Target, a MarR family protein from Actinomyces massiliensis: MTTAQFTAMAALANGERTQAEVAVAIAVDPRNIGATVKQLVAVGWVQTRRHPEDARARLLSLTPEGQAWWSALQPTLRTERERFFQALTPKELSTLEDLLGRLESFHAGGSTNARDVEELDI

Starting binder, a nanobody (VHH) of 121 residues: QVQLVESGGGLVQAGGSLRLSCAASGYTSGIVQAGWFRQAPGKEREGVAAMNLRSGAALYADSVKGRFTISRDKGKNTVYLQMDSLKPEDTATYYCAALVRNDYGGYQFHWGQGTQVTVSS

Here is the predicted structure of the unmutated complex.
Amino acid sequence: MTTAQFTAMAALANGERTQAEVAVAIAVDPRNIGATVKQLVAVGWVQTRRHPEDARARLLSLTPEGQAWWSALQPTLRTERERFFQALTPKELSTLEDLLGRLESFHAGGSTNARDVEELDI
Amino acid sequence: QVQLVESGGGLVQAGGSLRLSCAASGYTSGIVQAGWFRQAPGKEREGVAAMNLRSGAALYADSVKGRFTISRDKGKNTVYLQMDSLKPEDTATYYCAALVRNDYGGYQFHWGQGTQVTVSS
Repeated sequence: MTTAQFTAMAALANGERTQAEVAVAIAVDPRNIGATVKQLVAVGWVQTRRHPEDARARLLSLTPEGQAWWSALQPTLRTERERFFQALTPKELSTLEDLLGRLESFHAGGSTNARDVEELDI
Repeated sequence: QVQLVESGGGLVQAGGSLRLSCAASGYTSGIVQAGWFRQAPGKEREGVAAMNLRSGAALYADSVKGRFTISRDKGKNTVYLQMDSLKPEDTATYYCAALVRNDYGGYQFHWGQGTQVTVSS
């Protein structure tokens, strides 16, 4: 995957964008983004559709296949998960799971407060 | 269930060539894309090459473009990585990966166990 292809997928990882927006986000001349997009469409990682309010604009998004490959190309997420669990002993991890389960059960008991708290910080 | 078995790794001198193979078995009709990743000690895993198995379209990392070629044998459910003009920087564990579409319309990755490629100077 070229740098341009990788960066284009990164720009689409959080949602649909116009082709012009992707070109700006990856600092590529809009005239050159077309080749990058064509290759990503050919491999089946990016899909296009017409902008509903501007027929001259194309909307780009990751396909389900592209999302799967993007996740596989992000070893940092796997490394962070492994490092996160490394911070705890097995006993501490078991305790955390129990504590989280107790909180989940308490809040699943029909309290709307659980949803408010869940939306504050993550 | 899909199982992936890599072969063809080993020790080779710089400038040499290797061909990695990835044989798929089990429920192979659901495999829609395949690729190769590598991880060197102390580095993050990186994508090397990927192929859409329907269209035959392929992508390559900048670092291997022009030297490595992904290909397939439709009759044998096997994907290859031809590695030419090998450099010491290519030393890594190489992993085969397959993207499998399940019966519910979802997608799941399957990984091989990896094969070591060592390029000596």

The site centres on target W45 and W69. On one side lie target Q39, A42 and V43, at the end of a helix, which the binder approaches with CDR2. On the other, the helix bearing target P64, E65, A68 and A72 meets CDR3, while the target's N-terminus touches the framework. Residues are numbered sequentially along each chain, not by an antibody scheme.

All structures and binding effects described here are computed, not measured. Each mutant is built on the best design so far, the incumbent, and compared with it.

## Mutant 1: Y107P/F109I

In CDR3, Y107 lies against target P64 and E65 and hydrogen-bonds to E65, while F109 covers target A68, W69 and A72. In the Y107P/F109I variant, binding is predicted to be stronger than in the starting design, and both mutations are kept.

P107 still meets P64 and E65, without the hydrogen bond, and I109 rests on W69. Binder A97 and L99 also reach W69, although A50 leaves it. Smaller side chains may let CDR3 settle closer to this tryptophan.

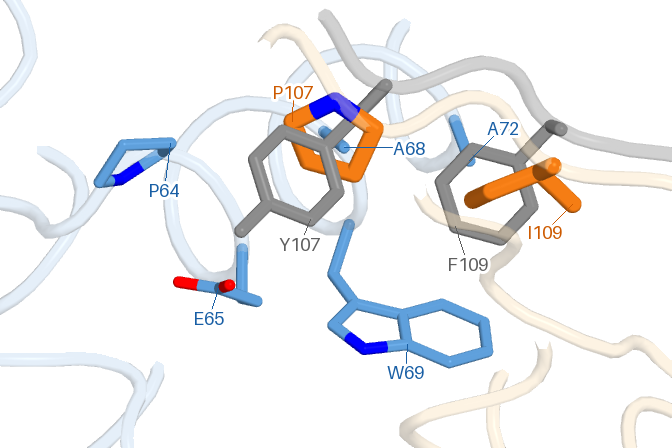
Y107P/F109I beside target P64, E65, A68, W69 and A72, with old side chains in gray, new ones in orange and target residues in blue. Here and below, any dashes link polar atoms that lie close in one sampled model; a bond that most other predictions lack is treated as absent in the text.

## Mutant 2: N52T/L99H

N52 in CDR2 touches target V43 and hydrogen-bonds to its backbone; L99 in CDR3 lies against target E65 and W69. Together, N52T/L99H in the binder greatly weakens predicted binding, and the incumbent stands.

No reliable pose emerges. Threonine may be too short to reach the backbone, and histidine may suit the tryptophan's surroundings less than leucine, but the two effects cannot be separated.

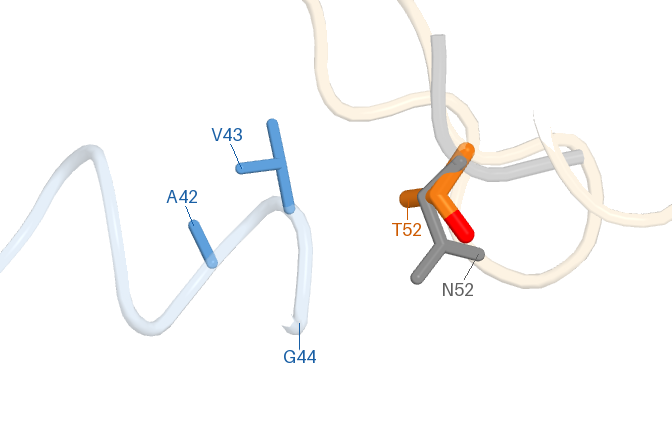
N52T beside target A42, V43 and G44.

## Mutant 3: V32T/S55N

In the incumbent, V32 in CDR1 only grazes target E65, and S55 in CDR2 only grazes target A42. V32T/S55N is predicted to favor binding, and this mutant becomes the incumbent.

T32 makes no lasting contact, but N55 hydrogen-bonds to the backbone of A42, and binder D62 gains hydrogen bonding to target T3. The longer amide plausibly reaches a carbonyl left free at the helix end, although its contribution is not isolated.

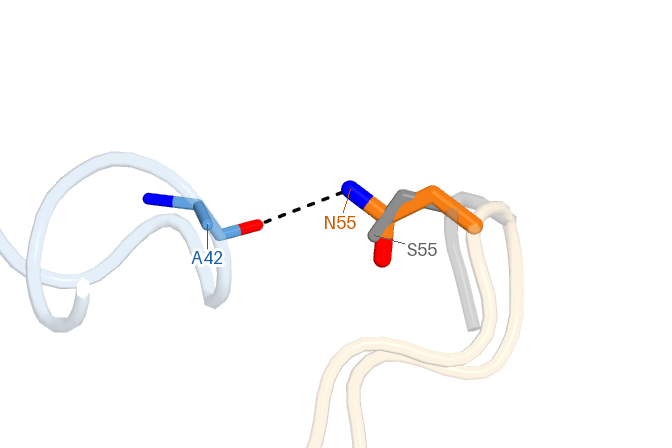
S55N beside target A42.

## Mutant 4: N52H/L59E

N52 holds the backbone of target V43, and L59, also in CDR2, nestles among target Q5, Q39, V43 and W45. In the N52H/L59E variant, predicted binding is far weaker than in the incumbent, so neither mutation is retained.

The complex cannot be modelled with confidence. A charge beside valine and tryptophan is probably costly to bury, and a histidine ring may not reproduce the geometry of the asparagine.

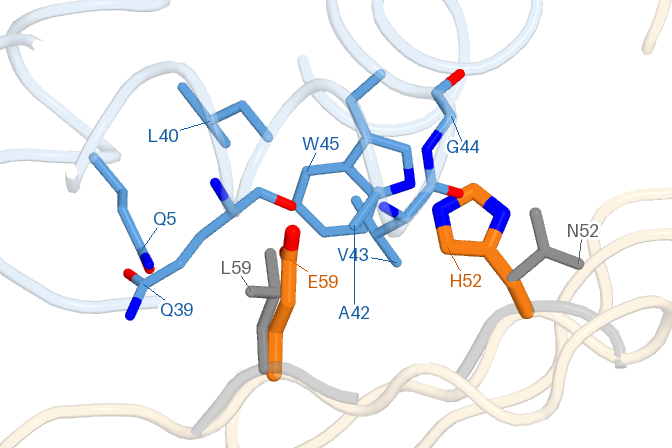
N52H/L59E laid onto the earlier design's pose, near target Q5, Q39, V43 and W45.

## Mutant 5: N52D/A97P

Here the hydrogen-bonding N52 changes together with A97, which touches target W69 from the base of CDR3. The paired substitution N52D/A97P sharply weakens modelled binding and is discarded.

D52 still touches target V43 but loses the hydrogen bond, as expected if the partner is a carbonyl, to which a carboxylate cannot donate. P97 remains on W69, yet binder R45 loses its bond to the backbone of target A72. Proline may distort the strand leading into CDR3.

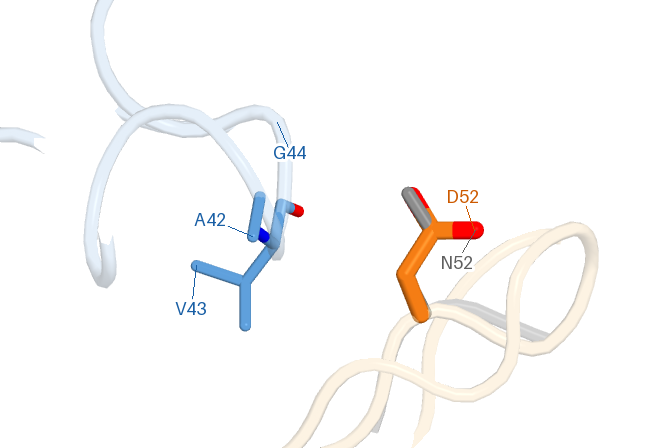
N52D beside target A42, V43 and G44.

## Mutant 6: N52D/N55D

Binder N52 and N55 hydrogen-bond to the backbone of target V43 and A42, respectively. N52D/N55D within CDR2 is predicted to disfavor binding, and the incumbent is unchanged.

The aspartates hardly reach their former partners, and binder A57 slips off A42. The carbonyls at a helix end probably want donors and repel negative charge. Since N52D is shared with the preceding mutant, the larger predicted loss there suggests that A97P costs more than N55D.

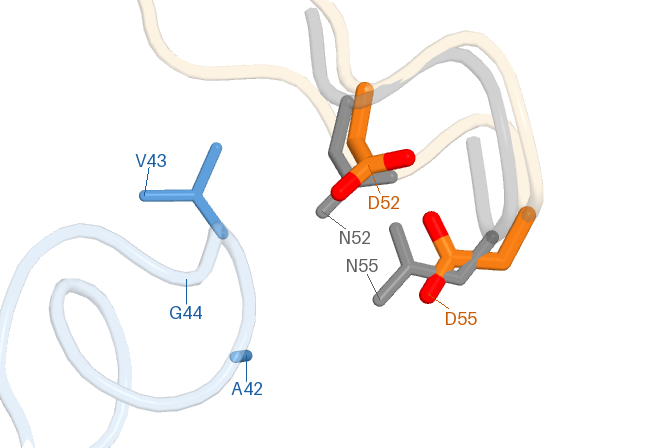
N52D/N55D beside target A42, V43 and G44.

## Mutant 7: Q33H/Q108K

Q33 in CDR1 hydrogen-bonds to target W45, W69 and the V43 backbone, and rests against E65 and W69. Q108 in CDR3 has no stable partner. In the Q33H/Q108K variant, computed binding is stronger than in the incumbent, and both mutations are carried forward.

H33 keeps only the backbone hydrogen bond and lies against W45 and E65; K108 makes no steady contact here. Binder A50 returns to W69, and Y60 pairs with the backbone of target T2. A ring that both packs and donates may fit better than glutamine, even with less hydrogen bonding.

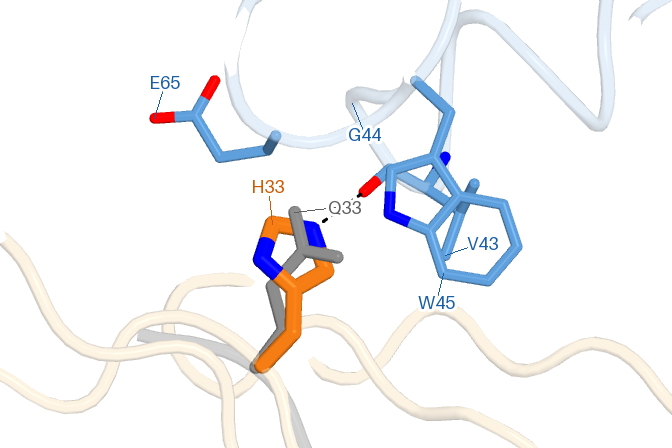
Q33H beside target V43, W45 and E65, with the old binder laid onto the new pose.

## Mutant 8: H33Q/D103P

H33 sits against target W45 and E65 and bonds to the V43 backbone, whereas D103 in CDR3 has no regular contact. The partial reversion H33Q/D103P weakens predicted binding and is not adopted.

Q33 recovers its hydrogen bonds to the tryptophans, and binder I109 reaches target A68, but binder A50 loses W69. This fits a preference for histidine, though P103, itself without steady contact, could alter the loop.

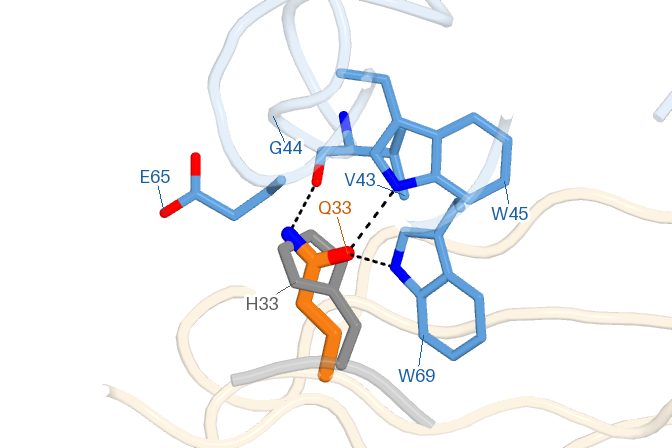
H33Q beside target V43, W45, E65 and W69.

## Mutant 9: H33Q/P107F

The same reversion of H33, which rests on target W45 and E65, is joined by a change at P107, which meets target P64 and E65. H33Q/P107F disfavors binding in the model, leaving the incumbent in place.

F107 touches the same residues as proline. Binder A50 again loses target W69, and binder F37 and W111 lose target A72. The recurring pattern strengthens the case for histidine at 33, without establishing what phenylalanine does alone.

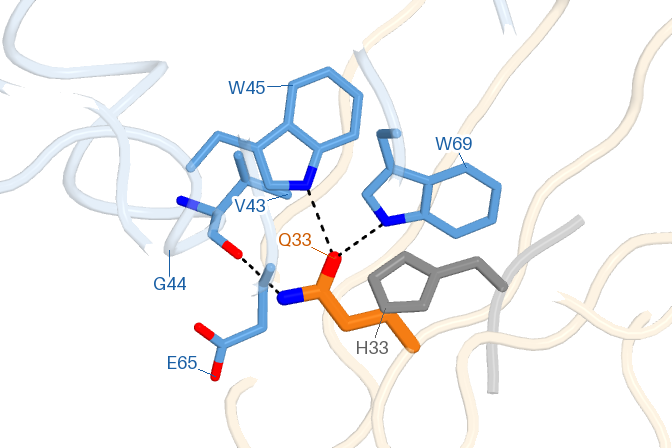
H33Q beside target V43, W45, E65 and W69.

## Mutant 10: A34S/G105K

A34 in CDR1 only brushes target W69, and G105 in CDR3 has no consistent contact. In the A34S/G105K variant, binding is predicted to be about as strong as in the incumbent, which is retained.

S34 remains marginal to W69, and K105 finds no partner. Both positions are probably too peripheral for these changes to matter.

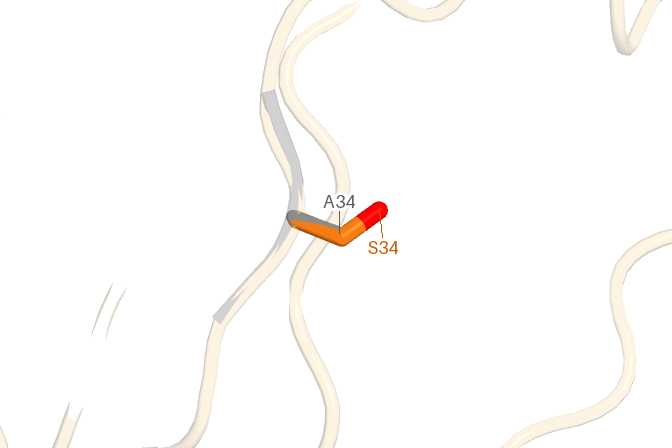
A34S, with the old binder laid onto the new pose and no target residue close enough to be drawn.

## Mutant 11: D103E/G105R

Neither D103 nor G105 in CDR3 engages the target steadily. The loop substitution D103E/G105R leaves predicted binding essentially as it is and is not carried forward.

The longer side chains form no lasting contacts either, suggesting that this stretch of the loop faces mostly solvent.

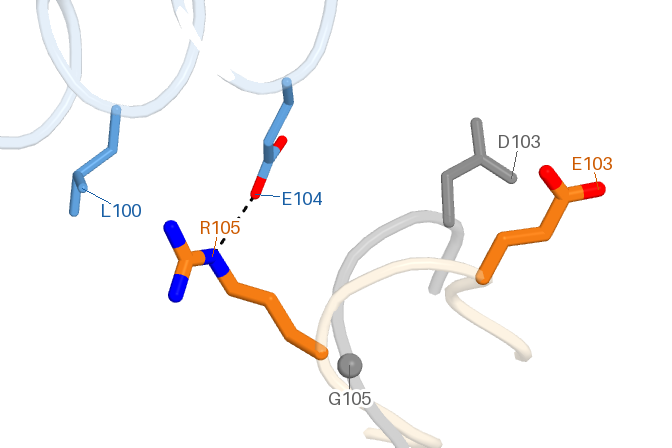
D103E/G105R near target L100 and E104, with the old binder laid onto the new pose.

## Mutant 12: A50D/Y104R

A50 in CDR2 touches target W69, while Y104 in CDR3 has no steady partner. A50D/Y104R is computed to favor binding, and the mutant replaces the incumbent.

D50 lies against both target tryptophans and hydrogen-bonds to W45, and binder L59 gains target M1. R104 stays unengaged. The indole NH offers a carboxylate the donor that backbone carbonyls cannot, which may explain why an acid is accommodated here. A contribution from Y104R is not excluded.

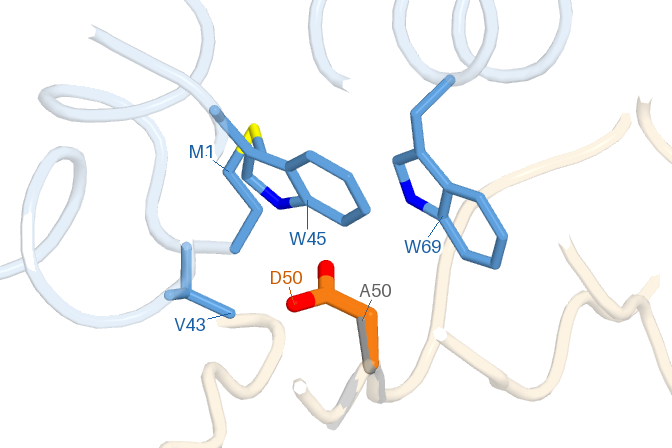
A50D beside target M1, V43, W45 and W69, with the old binder laid onto the new pose.

## Mutant 13: A97S/I109Y

Binder A97 and I109 both rest on target W69. In the A97S/I109Y variant, modelled binding is much weaker than in the incumbent, and both mutations are dropped.

Y109 spreads over target A68, W69 and A72, but S97 loses its contact. Binder D50 loses W69 and its hydrogen bond to target W45, and binder A57 leaves target V43. The larger ring may lever the binder away, or serine may be too polar for its position.

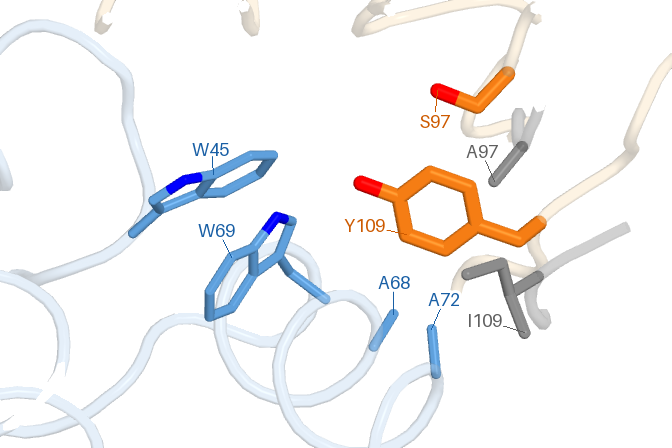
A97S/I109Y beside target W45, A68, W69 and A72.

## Mutant 14: G35V/A97D

G35 in CDR1 scarcely reaches target W69, which binder A97 contacts directly. Combined, G35V/A97D in the binder greatly weakens predicted binding, and the incumbent stands.

V35 meets both tryptophans, but D97 makes no steady contact. Binder D50 and I109 lose W69, and binder F37 loses target A72. Valine may occupy space that W69 needs, while aspartate brings charge into a largely nonpolar pocket.

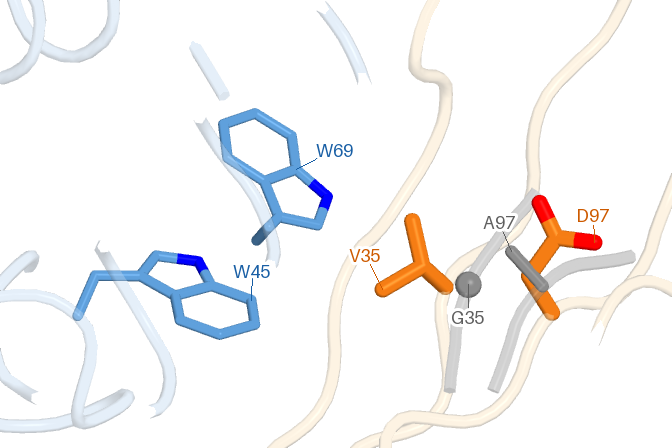
G35V/A97D beside target W45 and W69.

## Mutant 15: D50F/N52S

D50 touches both target tryptophans and hydrogen-bonds to W45, while N52 bonds to the backbone of target V43. D50F/N52S within CDR2 is predicted to disfavor binding and is not kept.

F50 contacts target W45, W69 and L73, and S52 still touches V43, but neither hydrogen bond survives. Binder H33 shifts from W45 to W69, and binder L99 leaves W45. The added nonpolar surface apparently does not repay the lost polar contacts.

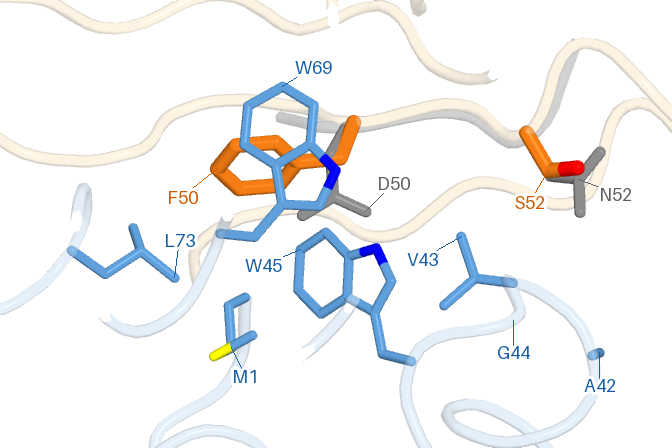
D50F/N52S beside target V43, W45, W69 and L73.

## What the target asks of a binder

The best design overall is mutant 12, carrying V32T/Q33H/A50D/S55N/Y104R/Y107P/Q108K/F109I. It has a confidently modelled interface and is predicted to bind far better than the starting nanobody.

Its sequence is: QVQLVESGGGLVQAGGSLRLSCAASGYTSGITHAGWFRQAPGKEREGVADMNLRNGAALYADSVKGRFTISRDKGKNTVYLQMDSLKPEDTATYYCAALVRNDRGGPKIHWGQGTQVTVSS

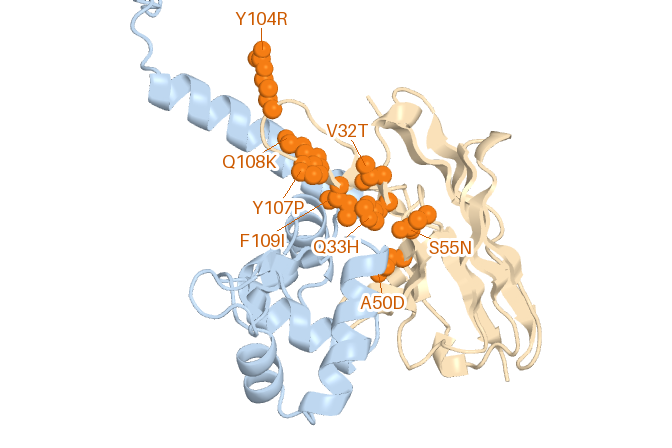
The whole final complex, with the target in pale blue, the binder in pale orange and side chains that differ from the start as orange spheres.

Because the mutations come in pairs, preferences at single positions remain inferences. Around target W45 and W69, the predictions favor a close, uncrowded fit: binder H33 against W45, D50 accepting its hydrogen bond, and nonpolar A97, L99 and I109 on W69, with glycine left at 35. At the helix end formed by target A42 and V43, they favor neutral donors, namely binder N52 and N55, with hydrophobic L59 alongside.

Binder P107 suffices against target P64 and E65. The framework extends the interface, with F37, R45 and W111 around target A72, and Y60 and D62 at the target's N-terminus. Binder K108 forms a salt bridge with target D98 in the final model, though not when first introduced. Binder positions 103 to 105 make no steady contact and appear to accept charged residues.

The predictions argue against replacing binder N52 or A97, since every mutant that does so fares worse. They also discourage acids at binder positions 52, 55, 59 and 97, and added bulk at 35 or 109 that gains local contacts while the surrounding ones come apart.